Antibody Fv design against a Streptomyces klenkii helix-turn-helix protein

A tryptophan on a helix, with arginines nearby, marks this site on a sigma factor-like helix-turn-helix DNA-binding protein from Streptomyces klenkii. All structures here are modelled, and every effect on binding is a computational judgment, not a measurement.

Target sequence: MVKQILAGMPARTRQIVLAYYAGRSATQIAAALGISLWTVHRTIARLAARQRAIIDARNGSLSPRPQSPRER

Starting Fv: VH: QVQLQQSGPEVVKPGASVKMSCKASGYTFTKDDMHWVRQKPGQGLDWIGYIDPEDGDTDYDEKFKGKATLTSDTSTSTAYMELSSLRSEDTAVYYCARLGPSPGLSSGFEYWGQGTLVTVSS VL: DIVMTQSPDSLAVSLGERVTMNCKSSQSLLYDDDGINLLAWYQQKPGQSPKLLIYWASKRASGVPDRFSGSGSGTDFTLTISSVQAEDVAVYYCQQGYPPLTFGGGTKLEIK

Structure prediction before any mutation:
């Protein structure tokens, strides 16, 4: 899972993601890497979407689940 | 020393497009996002959006979606903004700017380009 | 979107006077429970790019004179110039750090 998530990531993004998986907070990562909190925050948010996409692709042989009108 | 050097002023007619540049030096260009800010004559500051030079990721304030397009070229450490379908109300100074100054400490733009004046006149 | 409201729109003071100007946000600018307020102040002189004065509501940027100070938390913030100098003639902007980034309308400082 982690290896697949990291695949194709540029070096800075990989550093952020590895620090996040090691349990560092966004503010700790920004301080350690010398980058803006803005960049760390949005990178972590995008990571959640990437994880979901990988999970959905592994489940792609399943029938589509019912969608609620509110869910998107 | 961090420097952001912007391209020169542009005078264009309504309906035209313009592409301006912001060349970065004094730091690793892909380290952090580049932001863009508009200032109309005699008015305040409007955030336009950002680009991540590492992977080309962008996002925009809603009022600039479809108006501004942000790109970058890592080989020349240059960020670009293209403005399309220009109208007279798009006449402004356009800045590139970078958040700083320190890791985890910044909520403000420490580094600004000198601005590019775009004048849209008929 | 977080609306930033600055007051007053303009003011004129004598050299050496203490000046305060205010910035109010429509939502709290506290970042998680770190005690950090995502609020910056800028000085802009005619024909120049903005210059960062204060970040995190109260921290002076490098090279900024100590007569400039910022205070406040949450939604109410103040920039103070303890003794105004001639070179302080400018427009002052506040800016909040949550996406989408937004700026106040500015406060113009003049010397009588």
């Amino acid at each position: 899972m982690v290896k697949q998530i990291l695949a194709g990531m540029p070096a800075r993004t990989r550093q952020i993601v590895l620090a996040y998986y090691a349990g560092r907070s966004a503010t700790q990562i920004a301080a350690a890497l010398g980058i803006s909190l803005w960049t760390v925050h949005r990178t972590i948010a995008r990571l959640a979407a990437r994880q979901r996409a990988i999970i959905d692709a592994r489940n792609g042989s399943l029938s589509p689940r019912p969608q609620s009108p509110r869910e998107r | 020393q961090v420097q952001l050097q912007q391209s020169g002023p542009e005078v264009v007619k309504p309906g035209a497009s313009v592409k301006m540049s912001c060349k970065a030096s004094g730091y690793t260009f892909t380290k952090d996002d580049m932001h863009w800010v508009r200032q109309k004559p005699g008015q305040g500051l409007d955030w336009i959006g950002y680009i991540d030079p590492e992977d080309g990721d962008t996002d925009y304030d809603e009022k600039f979606k479809g108006k501004a397009t942000l790109t970058s070229d890592t080989s020349t450490s240059t960020a670009y903004m293209e403005l399309s379908s220009l109208r007279s109300e798009d006449t402004a100074v356009y800045y590139c700017a970078r958040l700083g100054p320190s890791p985890g400490l910044s909520s403000g733009f420490e580094y600004w380009g000198q601005g590019t004046l775009v004048t849209v006149s008929s | 979107d977080i609306v930033m409201t600055q007051s007053p729109d303009s003011l004129a003071v004598s050299l050496g006077e203490r000046v305060t100007m205010n910035c109010k946000s429509s939502q709290s600018l506290l970042y998680d429970d770190d005690g950090i307020n995502l609020l910056a102040w800028y000085q802009q002189k005619p024909g120049q790019s903005p210059k960062l004065l204060i970040y995190w509501a109260s921290k002076r940027a490098s090279g900024v004179p100590d007569r400039f100070s910022g205070s406040g938390s949450g939604t109410d913030f103040t920039l103070t110039i303890s003794s105004v100098q001639a070179e302080d003639v400018a427009v002052y902007y506040c800016q909040q750090g949550y996406p989408p980034l937004t700026f106040g309308g500015g406060t113009k400082l003049e010397i009588k």

HC and LC mark the antibody's heavy and light chains, each numbered sequentially, and residues without either label belong to the target. At the start, HC H35, W47, Y50 and L99 and LC P99 and L101 surround target W38, while acidic HC residues face R12, R42 and R46.

Mutant 1. With HC E54→W and HC D55→W, predicted binding goes down. In CDR-H2, HC E54 forms a salt bridge with R12 and hydrogen bonds to T13 and the nearby backbone, whereas HC D55 has no stable contact. Losing acids and adding bulk beside an arginine plausibly hurts, but the mutant has no reliable pose to inspect.

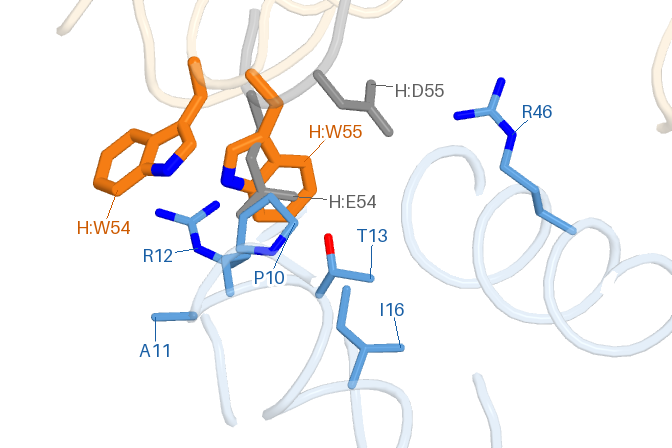
HC E54→W and HC D55→W near target P10, R12, T13 and R46, with old side chains gray, new ones orange and target residues blue. Here and below, any dashes link polar atoms that lie close in one sampled model; some don't hold up in repeat predictions, and the text doesn't count them.

Mutant 2. As far as predicted binding goes, LC P99→S is beneficial. Serine lies against W38 as the proline does, and a few HC contacts with I35 and R42 drop out, so the contacts do not explain the gain. Removing proline may let CDR-L3 settle differently. This mutant becomes the running best.

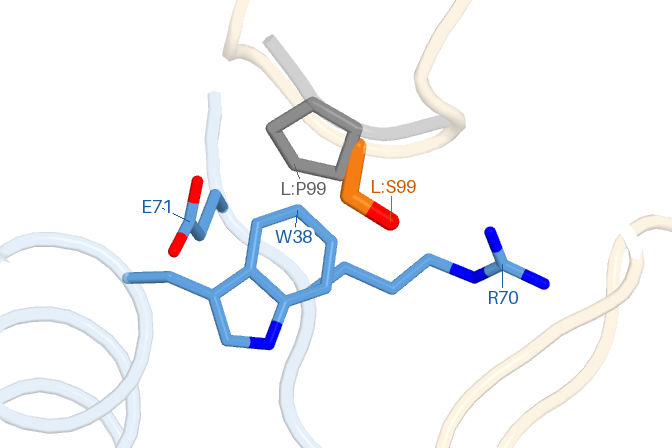
LC P99→S with target W38, R70 and E71.

Mutant 3. Once HC S107→D and LC Y98→K are made, the modelled interaction is about as strong as in the running best. HC position 107 in CDR-H3 makes no lasting contact, and LC position 98 only grazes W38 before and after, so neither new charge finds a partner. Neither edit is kept.

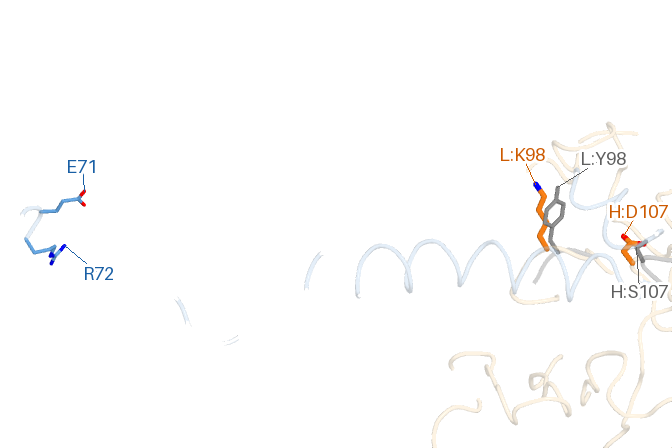
HC S107→D and LC Y98→K with target E71 and R72.

Mutant 4. Against the running best, the HC E54→R and HC D59→G mutant loses on predicted affinity. The arginine still rests on P10 and R12, but it gives up the glutamate's hydrogen bonds and puts like charges together where the salt bridge was. HC position 59 is out of steady contact either way, so the charge reversal is the likelier cause.

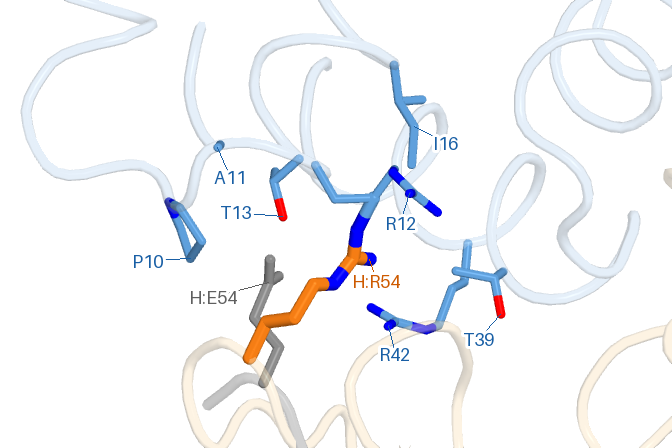
HC E54→R with target P10, R12, T13 and R42.

Mutant 5. For HC L99→M with LC L38→F, the model expects binding to hold. Methionine covers S36 and W38 just as leucine does. In CDR-L1, the larger phenylalanine turns a glancing contact with target L37 into real packing, while LC D34 loses its contacts with S25 and T27. These changes may offset each other, and the running best is unchanged.

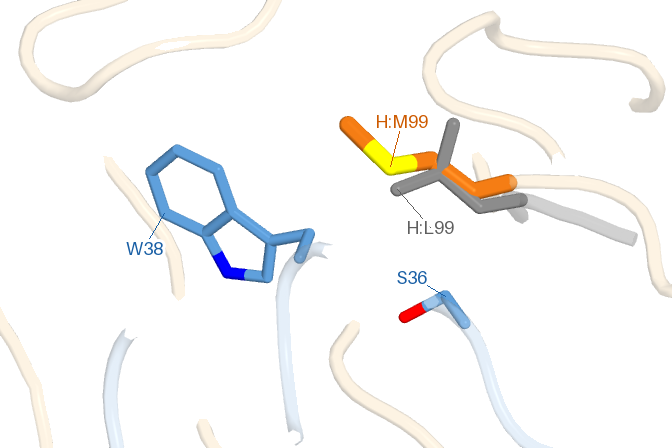
HC L99→M with target S36 and W38.

Mutant 6. The computed effect of HC D32→E and HC D33→Y on target engagement is a large reduction. These CDR-H1 aspartates hydrogen bond to S36, W38 and T39, and HC D33 also pairs with R42. The mutant cannot be placed with confidence. A longer acid and a bulky ring probably fit poorly in a network built on short side chains.

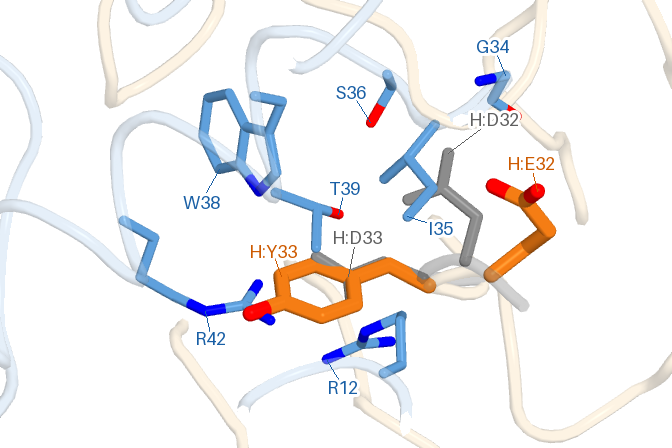
HC D32→E and HC D33→Y laid onto the earlier design's pose, with target S36, W38, T39 and R42.

Mutant 7. With HC S102→I, predicted binding goes down. Neither side chain at this CDR-H3 position holds a contact with the target. Elsewhere, CDR-L1 loses contacts with S25 and A26 while the HC gains some with I35 and R42, which leaves no clear explanation.

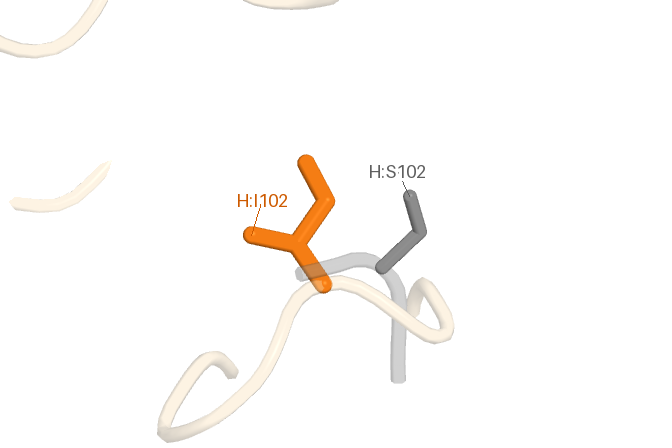
HC S102→I, with no target residue close enough to draw.

Mutant 8. For predicted binding, HC L99→M together with HC S107→D is beneficial. Methionine keeps the packing on S36 and W38, and the aspartate has no steady partner. The gain may be indirect, since CDR-H1 picks up contacts with R12, I35 and W38. Each edit has appeared in a tie with a different companion, so neither earns the credit alone. Both enter the running best.

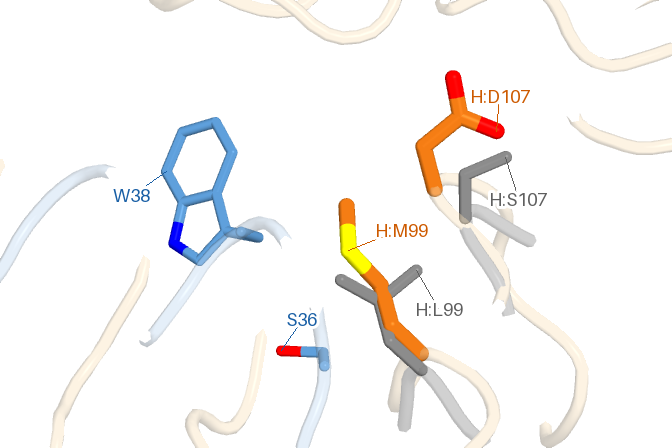
HC L99→M and HC S107→D with target S36 and W38.

Mutant 9. Once HC S102→I is made on this new background, predicted binding is preserved. The serine now touches A31 and hydrogen bonds to its backbone, while isoleucine only brushes G34. That bond seems dispensable, and the contacts do not explain why the same edit fares differently in mutant 7. The serine stays.

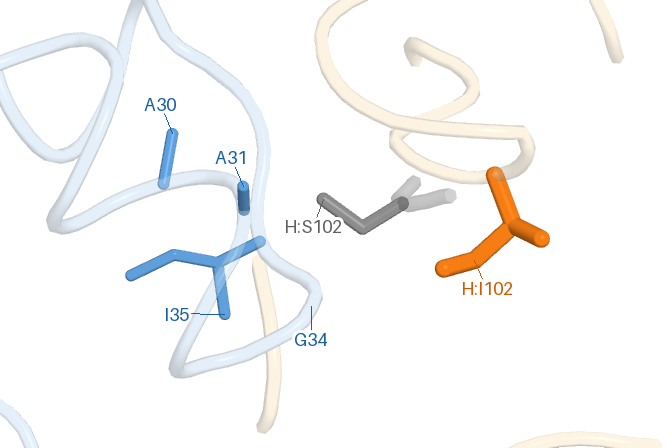
HC S102→I with target A30, A31, G34 and I35.

Mutant 10. Against the running best, the LC D34→W and LC G97→E mutant loses on modelled affinity. Tryptophan keeps the packing on T27 but lacks the aspartate's hydrogen bond to it. LC position 97 hardly reaches W38 in either form. The lost bond could be responsible, as could a charged side chain replacing a flexible CDR-L3 glycine.

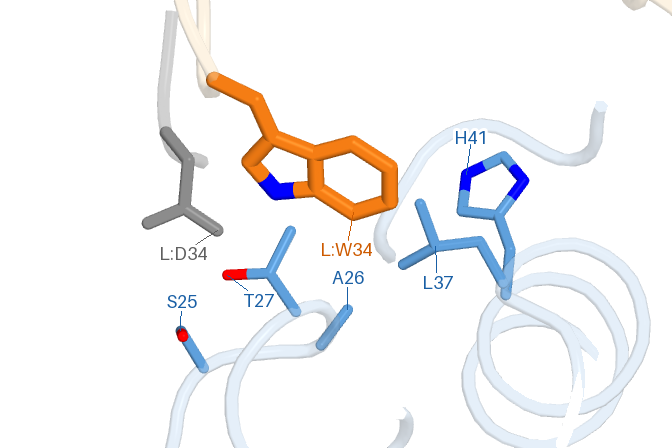
LC D34→W with target S25, T27, L37 and H41.

Mutant 11. For HC D33→F, the model expects binding to fall. The ring packs against W38, T39 and R42, but it cannot reproduce the aspartate's hydrogen bonds to W38 and T39 or its salt bridge with R42. New CDR-H2 salt bridges to R46 do not make up the difference. This single edit suggests that polar pairing matters more here than added nonpolar surface.

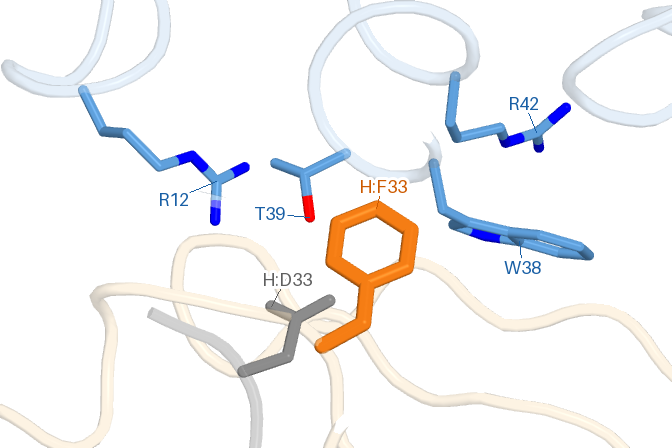
HC D33→F with target R12, W38, T39 and R42.

Mutant 12. The computed effect of HC D57→G and LC L38→F on target engagement is an improvement. Glycine gives up the salt bridges to R42 and R46, though HC D52 now pairs with R46. Where leucine only skims target L37, phenylalanine packs on H41 and on R70 in the target's C-terminal tail. The ring may help secure that tail, but it sits differently in mutant 5, a tie, so the gain belongs to the pair. Both edits are carried forward.

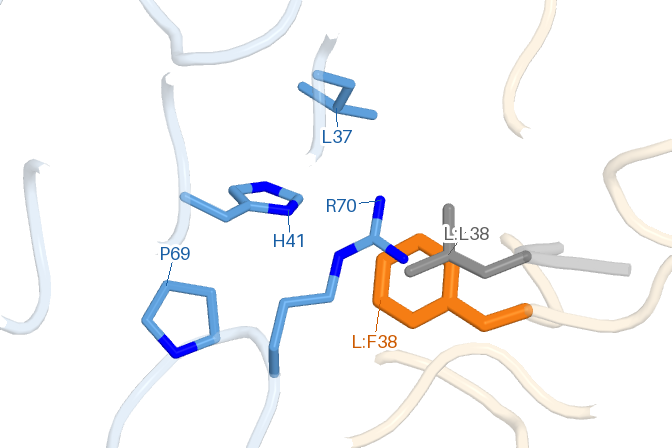
LC L38→F with target L37, H41, P69 and R70.

Mutant 13. With HC Y50→P, predicted binding goes down sharply. This CDR-H2 tyrosine lies against W38 and R42 and hydrogen bonds to R46, and proline retains only the W38 contact. LC contacts with H41, P69 and R72 also disappear. Proline probably both removes a useful aromatic surface and distorts the local backbone.

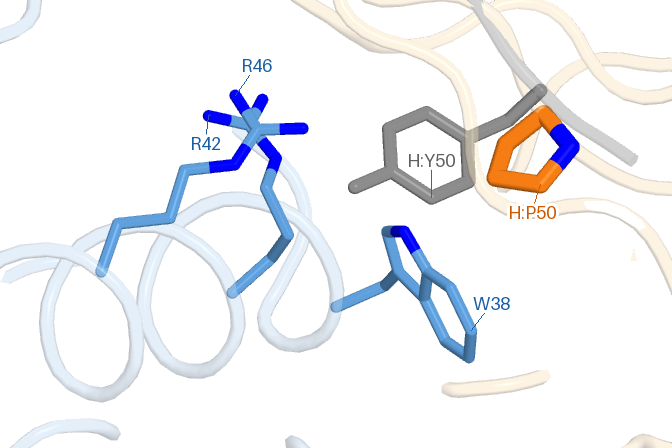
HC Y50→P with target W38, R42 and R46.

Mutant 14. As far as predicted binding goes, HC E54→W with LC L30→D is strongly detrimental. Tryptophan touches only P10, abandoning the R12 salt bridge and the hydrogen bonds along A11 to T13. The backbone hydrogen bonds from LC L30 and LC S28 to R72 go as well. Separate parts of the interface suffer, so either edit may contribute.

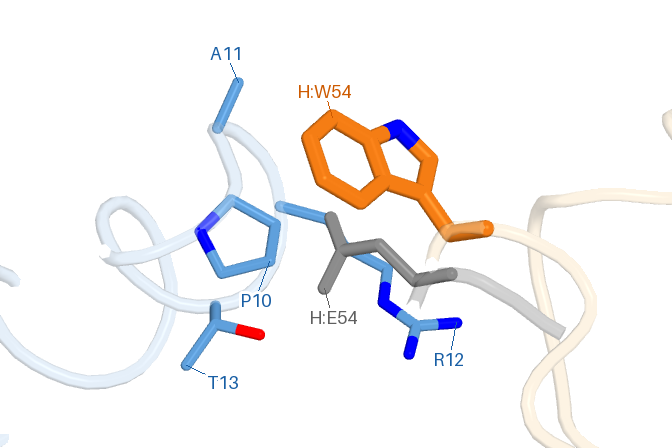
HC E54→W with target P10, A11, R12 and T13.

Mutant 15. Once HC K31→Y is made, the modelled interaction is undermined. Tyrosine keeps the backbone hydrogen bond to R12 and the packing on I35, and adds packing on R12 and a hydrogen bond to Q15. The only contact lost is between LC Y98 and E71. The contacts do not account for the decline, a reminder that more of them need not mean a better prediction.

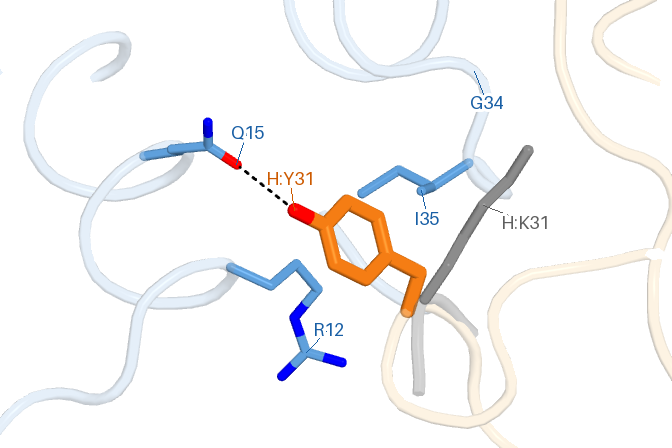
HC K31→Y with target R12, Q15, G34 and I35.

Mutant 16. Against the running best, the HC D33→F and HC E54→P mutant loses heavily on predicted affinity. Both new residues still pack against the target, but their predecessors' salt bridges to R42 and R12 and hydrogen bonds are gone. HC T30 and HC D32 lose contacts too. The drop is larger than for HC D33→F on an earlier background, consistent with both acids mattering.

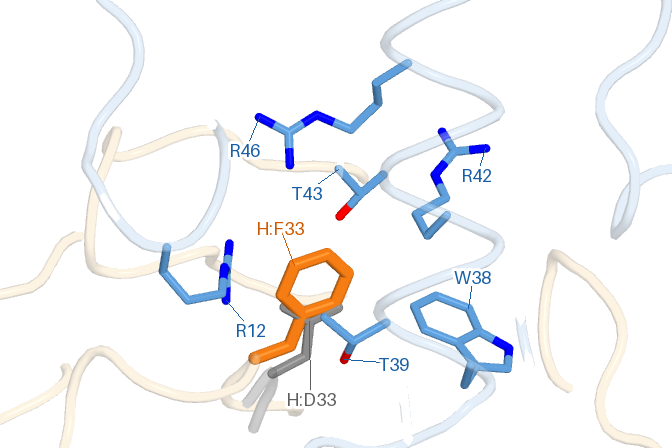
HC D33→F with target R12, W38, T39 and R42.

Mutant 17. For LC F38→L with LC G97→S, the model expects binding to fall. Restoring leucine trades the packing on H41 and R70 for a faint touch on target L37, and serine loses the glycine's backbone hydrogen bond to R70. This fits a role for the hold on R70, although the pose shifts and the edits cannot be separated.

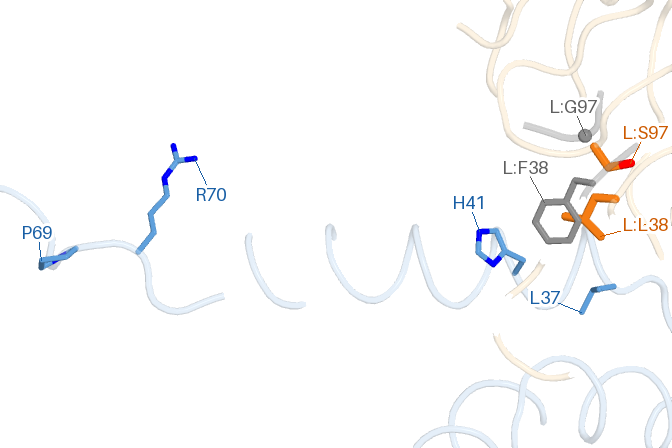
LC F38→L and LC G97→S with target L37, H41, P69 and R70.

The best design overall is mutant 12, which carries HC D57→G, HC L99→M, HC S107→D, LC L38→F and LC P99→S. It is predicted to bind far better than the start, with moderate confidence in the modelled interface.

Final Fv: VH: QVQLQQSGPEVVKPGASVKMSCKASGYTFTKDDMHWVRQKPGQGLDWIGYIDPEDGGTDYDEKFKGKATLTSDTSTSTAYMELSSLRSEDTAVYYCARMGPSPGLSDGFEYWGQGTLVTVSS VL: DIVMTQSPDSLAVSLGERVTMNCKSSQSLLYDDDGINFLAWYQQKPGQSPKLLIYWASKRASGVPDRFSGSGSGTDFTLTISSVQAEDVAVYYCQQGYSPLTFGGGTKLEIK

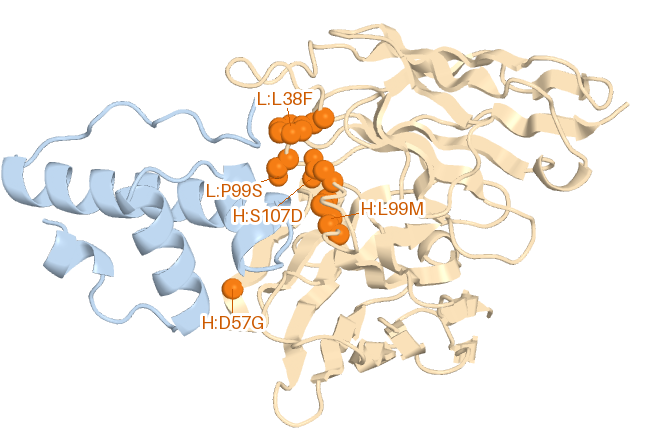
The final complex, with the target pale blue, the binder pale orange and side chains that differ from the start as orange spheres.

For this target, the predictions favor an acidic HC surface beside a snug wall around W38. Short aspartates at HC 32 and 33 serve S36, W38, T39 and R42, HC D52 pairs with R12, R42 and R46, and HC E54 caps the helix start at A11 to T13 while pairing with R12. Every mutant replacing HC D33 or HC E54 scores lower, though only HC D33 is changed alone. Not every acid is needed, since the best design does without HC D57. Around W38, the models favor aromatic HC Y50 alongside HC H35, HC M99 and LC L101.

The best model also holds the target's tail, through aromatic LC F38 and LC Y98, a salt bridge from HC D107 to R70, and backbone hydrogen bonds from LC S28, L30, G97 and S99. These contacts vary between models and are less certain. The predictions argue against bulky, basic or proline replacements for the key acids, proline at HC 50, tyrosine at HC 31, and trading paired charges and hydrogen bonds for packing alone.